# Nanobody substitutions against a CoA-binding domain

The site posed a problem of mixed chemistry: arginines and an aspartate shared its helices and loops with small polar groups and hydrophobic side chains. A binder had to cover this surface while compensating any polar group it cut off from water. The target was a CoA-binding domain-containing protein from Bacteroidota, possibly a single domain of it, and the binder was a nanobody (VHH).

Target sequence: MKKTLVLGASENPTRVSYDAVRRLRAKGHEVLAVGLREANIFGVDIQKGQPQIEAVDTITLYLNPERQKEYYDYILGLQPKRIIFNPGTENFELLRMAKEKGIETEIACTLVMLSVGHY

Starting nanobody: QVQLVESGGGMVQPGGSLRLSCAASGFTFINFAMSWVRRAPGKGPEWVSYINHDGDYTIYADSVKGRFTISRDNAKNTLYLQMNSLKPEDTALYYCARPSHGDDGVYDYWGQGTQVTVSS

This is the structural model for those sequences.
Amino acid sequence: MKKTLVLGASENPTRVSYDAVRRLRAKGHEVLAVGLREANIFGVDIQKGQPQIEAVDTITLYLNPERQKEYYDYILGLQPKRIIFNPGTENFELLRMAKEKGIETEIACTLVMLSVGHY
Amino acid sequence: QVQLVESGGGMVQPGGSLRLSCAASGFTFINFAMSWVRRAPGKGPEWVSYINHDGDYTIYADSVKGRFTISRDNAKNTLYLQMNSLKPEDTALYYCARPSHGDDGVYDYWGQGTQVTVSS
């Protein structure tokens, strides 16, 4: 079980991040969600802004690299053990900054990792 | 080069059925969720259905729920849409699309579409 922040979460069922919250919850992980619009999906409140969160193990990114820029200090300040860059979110600048702070980085699809037991 | 090629469209009468196919190449198909999207004359794109990478989670727009079934064959790199009980309102160009994981667009890639026309 890994406490996971889904950054870029959405109540829109056509978005991959919606499916990610569903699957993470179904696998028994503690899920926190931050996105552009407040909502509740699968028992998880999607919060706006940059809420204070303690002891995050994994941040899984569902924001494009440009949108990630406003979250750099937030992401690094949370001091996660791991950041996952899902397809289309790859950001070499953030990846390098995270590695410099000893944060593990993975370029991978969270849903695939959950399906094959490599999460 | 990512390619998505739709087929199986045509003309049918109301109440008829069609099965659309989408052949995928240029990427590791089984690592990606897929969607069907349609564009009716004079309208913008309308999401139809979503299927996750292993096929165990599917969702549908309310307008097609109970009539359409999305599926995939990961061994053949092919996405399907079974369309039953077709209505004139289903007339559209149907696209196979690969959902984006980012937030700068809904889809990374689109096919060229296959036309479905439902008329008596």

All structures and binding outcomes here were computed, not measured. Numbering runs sequentially along each chain and follows no antibody scheme. Each mutant was made from the parent, meaning the best nanobody up to that point.

## D54->K

In CDR2, D54 formed a salt bridge with target R23 and a hydrogen bond to target S115. Lysine was predicted to weaken binding, and the mutant could not be placed reliably. A positive charge facing R23 probably turned attraction into repulsion.

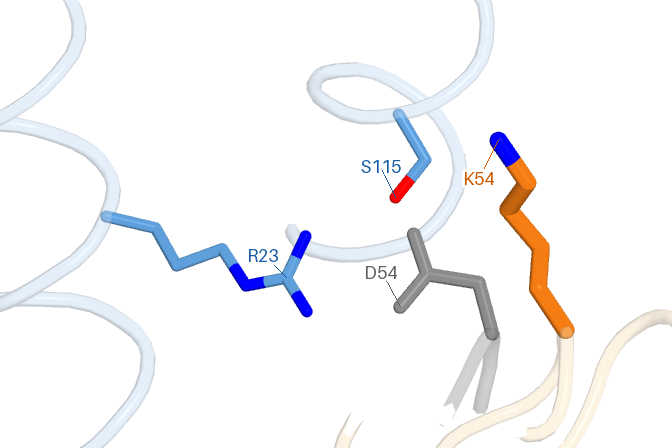
D54->K, with the old side chain gray, the new one orange, and target R23 and S115 blue. These views use one predicted model apiece and draw its polar contacts as dashes; some don't hold up in repeat predictions, and the text doesn't count them.

## Y57->E

Y57 of CDR2 lay against target D19 and R22. With glutamate, predicted binding was reduced. No dependable complex emerged, but losing the ring and bringing an acid near D19 may both have cost something.

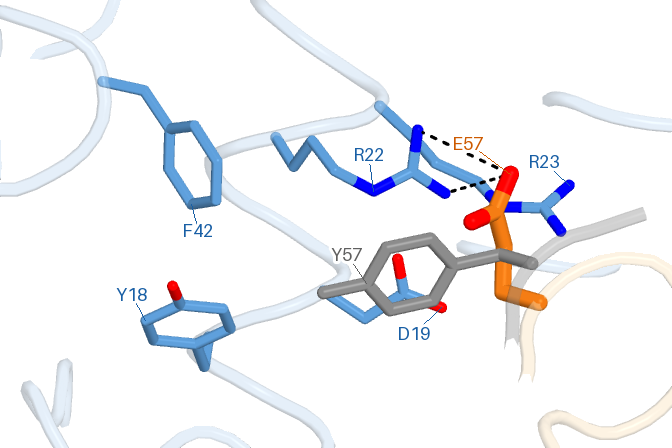
Y57->E beside target Y18, D19, R22 and R23.

## D103->S

In CDR3, D103 paired with target R67, touched L63 and hydrogen-bonded to N64. Serine left predicted binding unchanged and was not kept. It retained a hydrogen bond to target N64, while binder D104 gained contact with target R15. The salt bridge seemed dispensable in this parent.

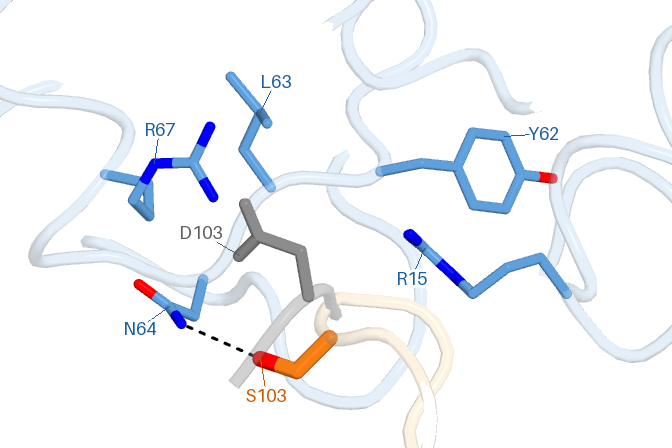
D103->S with target L63, N64 and R67.

## G102->T

G102 of CDR3 only grazed target Y62, L63, N64, P87 and T89. The threonine mutant was expected to be a much stronger binder and became the parent. T102 settled against target N64 and G88. Binder D103 gained a backbone-to-backbone hydrogen bond with target Y62, and binder D104 a hydrogen bond to N64. The branched side chain probably filled spare room and steadied the loop.

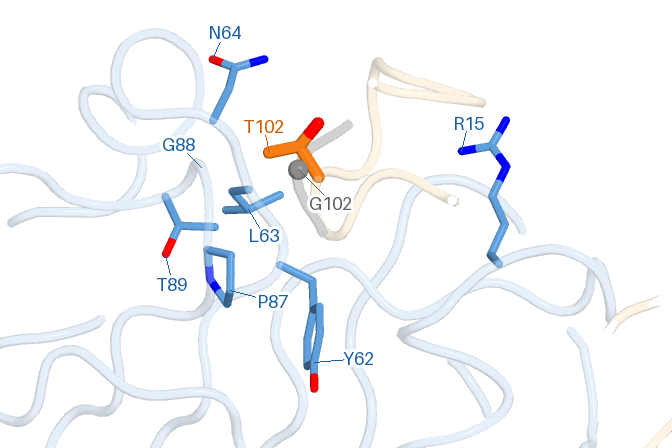
G102->T among target Y62, N64, P87 and G88.

## N52->W

N52 of CDR2 made only glancing contact with target D19, R22 and R23. Tryptophan reduced predicted binding. Its ring met target Y18, D19 and R22, and new contacts appeared elsewhere, but binder Y50 lost its hold on D19 and binder H53 left target V112. The bulk seemed to displace useful neighbours.

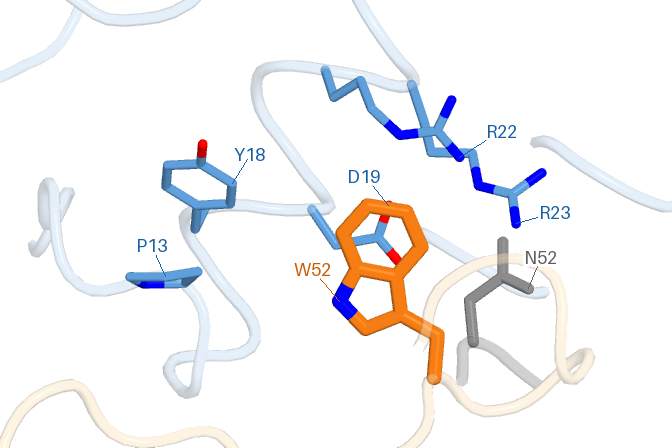
N52->W near target Y18, D19, R22 and R23.

## P99->H

P99 of CDR3 brushed target T14 and V16. Histidine improved predicted binding and was carried forward. It rested on T14 and hydrogen-bonded to its backbone. Binder N52 took over from Y50 in bonding to target D19, and binder N31 shifted from target V112 to C109. Either the new contacts or release from proline's rigid backbone could have helped.

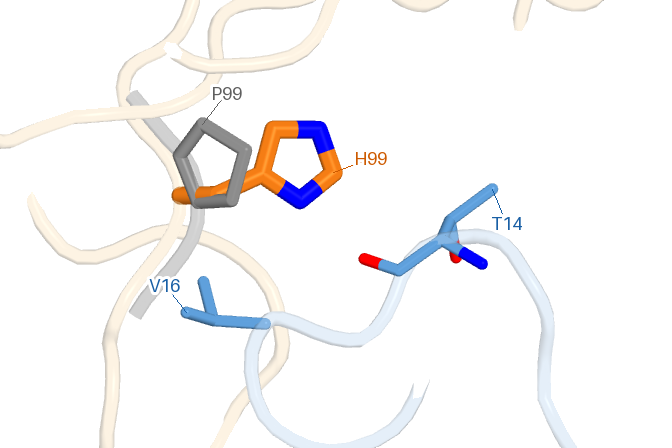
P99->H with target T14 and V16.

## G105->K

G105 of CDR3 hydrogen-bonded through its backbone to target R15. Lysine was predicted to strengthen binding and joined the parent. It made the same bond and no new one, while binder D103 lost a bond to the backbone of target N64. The contacts did not explain the gain.

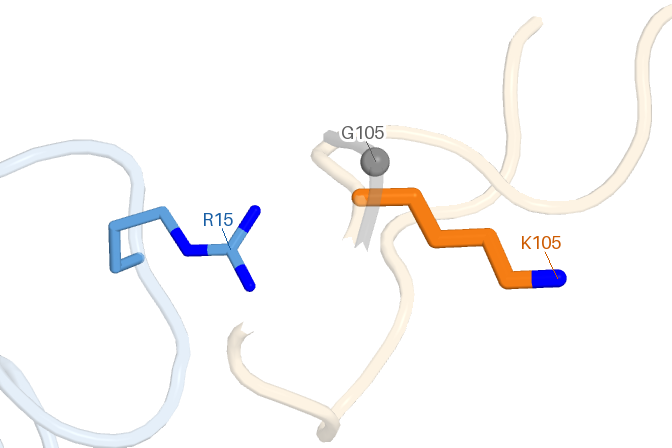
G105->K beside target R15.

## S100->G and D104->I

In CDR3, S100 lightly touched target R15 and V16, and D104 lay against target N64 and hydrogen-bonded to it. With glycine and isoleucine in their places, predicted binding was greatly reduced. I104 still touched N64 but could not bond to it, and binder Y57 lost a hydrogen bond to the backbone of target P13. Lost polar contacts or a looser loop might have been responsible, but the substitutions were not separated.

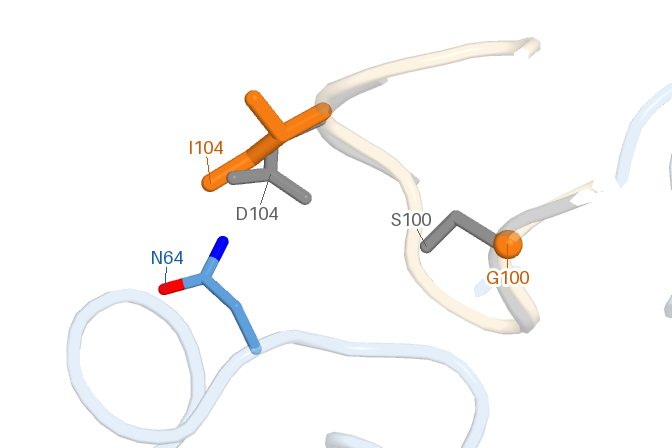
D104->I and S100->G, with target N64.

## D56->E and V106->L

D56 of CDR2 formed salt bridges with target R22 and R23, while V106 of CDR3 scarcely reached target R15. The double mutant was expected to be a stronger binder and became the parent. E56 kept the bridges, though close to the like charge of target D19, and L106 leaned on R15. Longer reach at either position could have accounted for the gain.

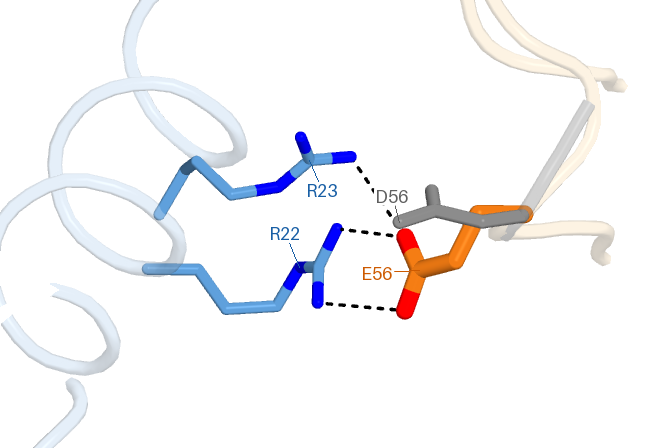
D56->E with target R22 and R23.

## Y57->R and L106->P

Binder Y57 rested on target R22, and binder L106 on target R15. Arginine and proline together left predicted binding unchanged, so the parent stayed. R57 paired with target D19, touched Y18 and bonded to the backbone of P13, but sat near positive R22. P106 largely withdrew from R15, and binder W47 and H53 lost contacts. Gains and losses may have cancelled.

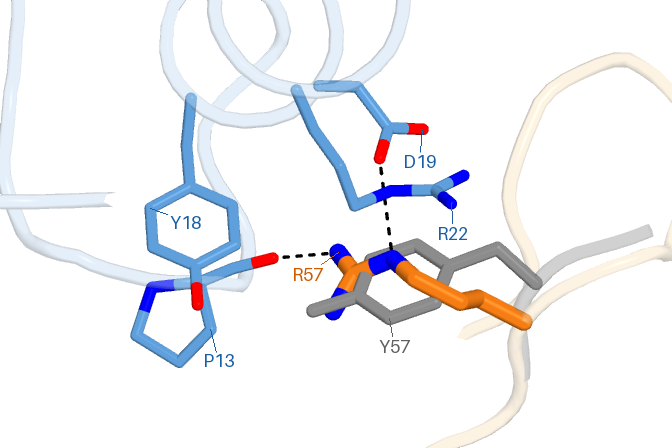
Y57->R among target P13, Y18, D19 and R22.

## N52->R

In this parent, binder N52 hydrogen-bonded to target D19. Arginine was predicted to weaken binding severely and gave no trustworthy pose. Although it could in principle pair with D19, it was probably too long for this spot, and target R22 and R23 may have repelled it.

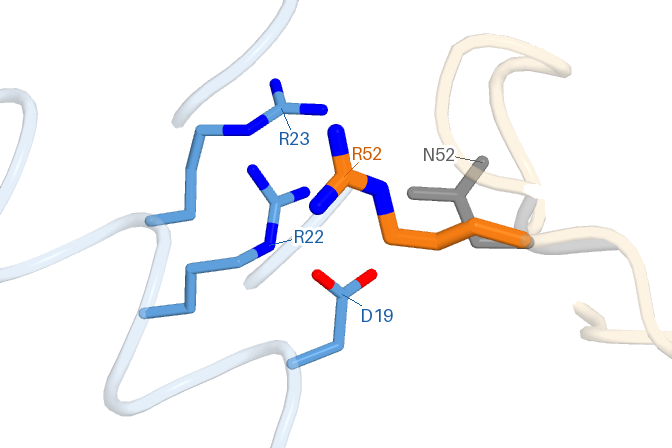
N52->R laid onto the parent's pose, with target D19, R22 and R23.

## N31->G

N31 of CDR1 sat against target C109. The glycine mutant was expected to be a weaker binder. G31 only skimmed target C109 and V112, suggesting that a side chain was needed to cover this patch.

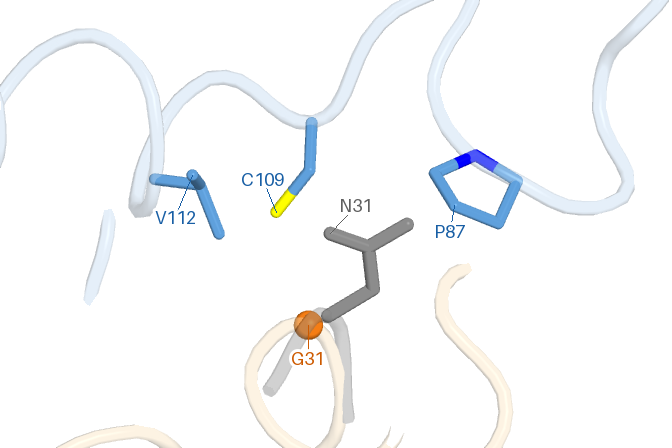
N31->G near target P87, C109 and V112.

## H99->T

Binder H99 touched target T14 and bonded to its backbone. Predicted binding was unchanged with threonine, and histidine was retained. T99 contacted target V16 instead. The earlier gain therefore may have come from replacing proline with a residue that reached the target, more than from histidine's particular bond.

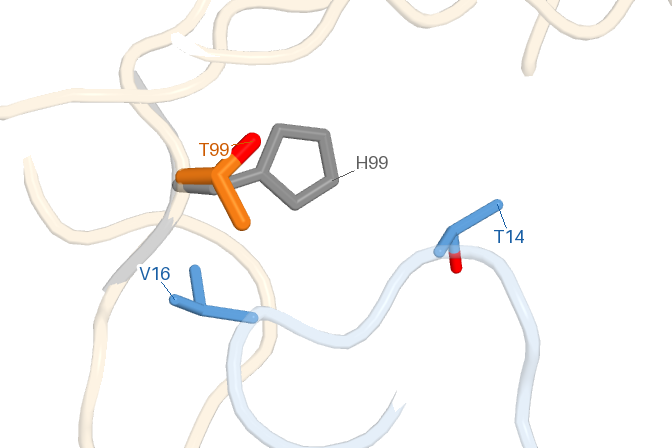
H99->T with target T14 and V16.

## D104->L

Binder D104 lay against target N64 and hydrogen-bonded to it. Leucine sharply reduced predicted binding, leaving no reliable model of the complex. Similar in shape to aspartate but apolar, it pointed to a need for a polar partner for N64, consistent with the mutant that carried isoleucine here.

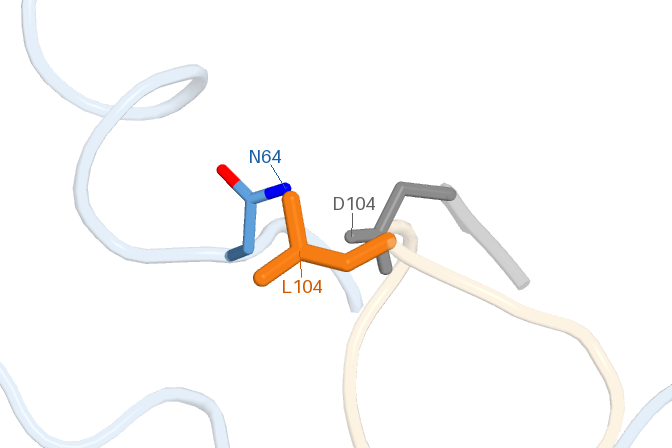
D104->L laid onto the parent's pose, with target N64.

## Y57->W

Binder Y57 contacted target R22. Tryptophan made no clear difference to predicted binding and was not adopted. It spread across target P13, Y18, D19 and R22, so the position apparently had room for a larger ring without rewarding it.

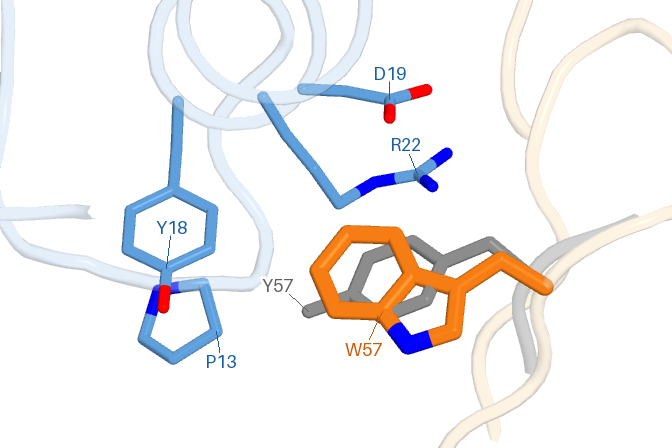
Y57->W beside target P13, Y18, D19 and R22.

## H101->W

H101 of CDR3 nestled among target V16, Y62, N86 and P87. Tryptophan was predicted to weaken binding. It kept those partners and added target C109 and L111, but binder T102 lost contact with target L63. The larger ring may have pushed the adjoining loop out of place.

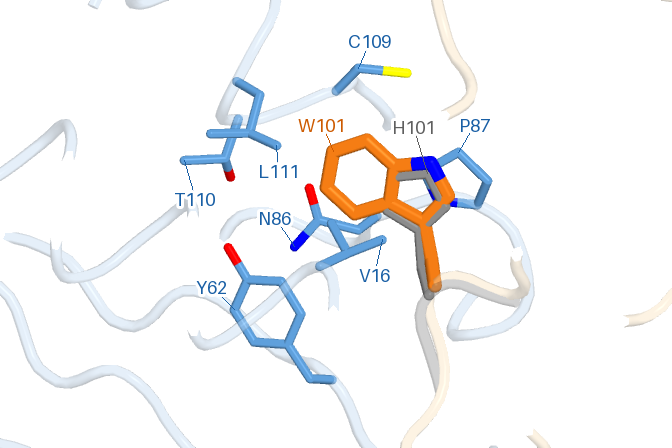
H101->W among target V16, Y62, N86, P87, C109 and L111.

## F32->I

F32 of CDR1 lay on target P87. The isoleucine mutant was expected to be a far weaker binder. I32 had no lasting target contact, binder H101 lost target N86, and binder T102 lost target L63. Aromatic faces stack well on proline, and this one probably also supported CDR3.

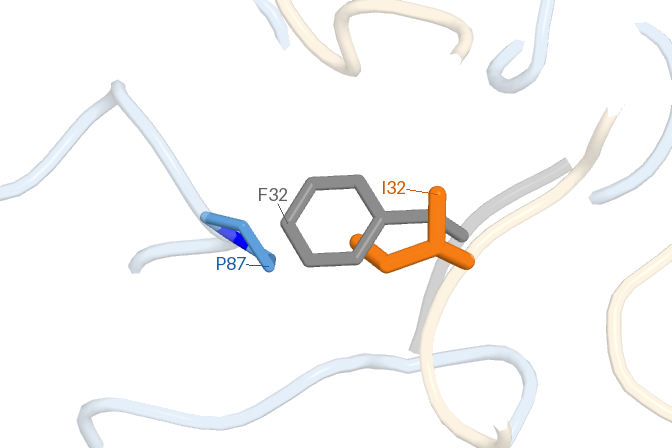
F32->I with target P87.

## Y50->R and H101->M

Y50 of CDR2 touched target T14, while binder H101 contacted target V16, Y62, N86 and P87. Together, arginine and methionine greatly reduced predicted binding. R50 bonded to the backbone of T14 and formed a salt bridge with target D19, which lost its bond to binder N52. M101 exchanged target N86 for C109. Competition for D19 or the loss of either ring was plausible, and neither substitution could be blamed alone.

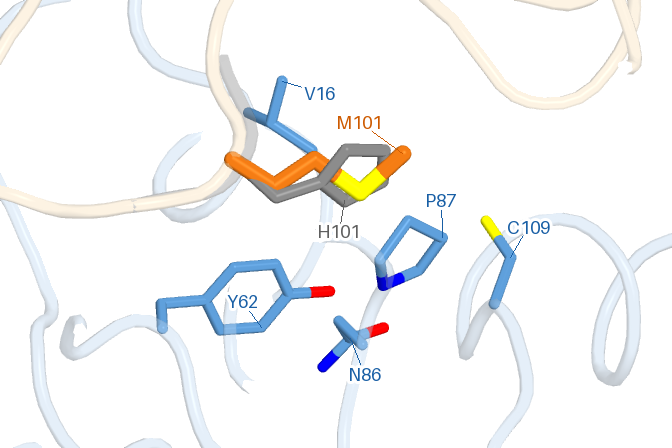
H101->M among target V16, Y62, N86, P87 and C109.

## N52->W in the later parent

Tryptophan was tried again, now with binder N52 hydrogen-bonded to target D19. Predicted binding was reduced by a large margin. W52 pressed against target D19, R22 and R23, while binder H53 and D54 lost their hydrogen bonds to target S115, and H53 its bond to the backbone of target L111. Crowding again seemed likely, this time with N52's own bond also forfeited.

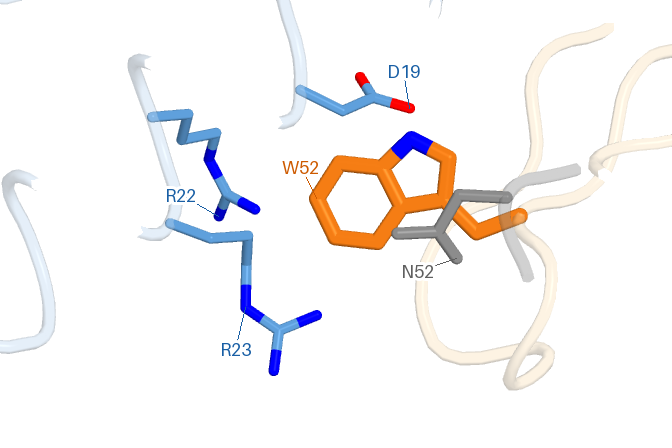
N52->W with target D19, R22 and R23.

## The best design and what the target favored

The top-ranked nanobody carried D56->E, P99->H, G102->T, G105->K and V106->L. It was expected to be a much stronger binder than the start, and its interface was modelled with confidence.

Final nanobody: QVQLVESGGGMVQPGGSLRLSCAASGFTFINFAMSWVRRAPGKGPEWVSYINHDGEYTIYADSVKGRFTISRDNAKNTLYLQMNSLKPEDTALYYCARHSHTDDKLYDYWGQGTQVTVSS

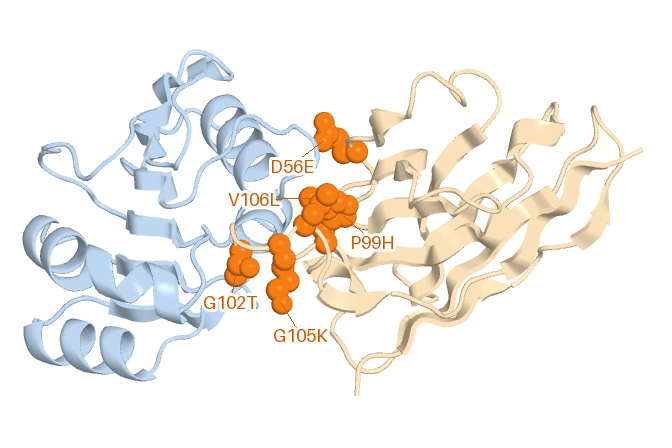
The whole final complex, with the target pale blue, the binder pale orange, and side chains that differ from the start as orange spheres.

In CDR3, the predictions favored threonine at 102 against target N64 and G88, a hydrogen-bonding aspartate at 104 facing N64, and histidine over tryptophan at 101. Histidine and threonine served about equally at 99, and lysine outranked glycine at 105 for unclear reasons. In CDR1, they favored an aromatic ring at 32 on target P87 and a side chain at 31 reaching target C109.

In CDR2, they favored a small polar residue at 52 for target D19 and an acid at 54 for target R23 and S115. Binder E56 and L106 were favored as a pair, and position 57 accepted tyrosine or tryptophan.

The predictions argued against bulk at binder position 52, positive charge at 54, an acid at 57, an aliphatic residue at 104 and loss of the ring at 32. Added contacts tended not to improve predicted binding when a large side chain won them at its neighbours' expense.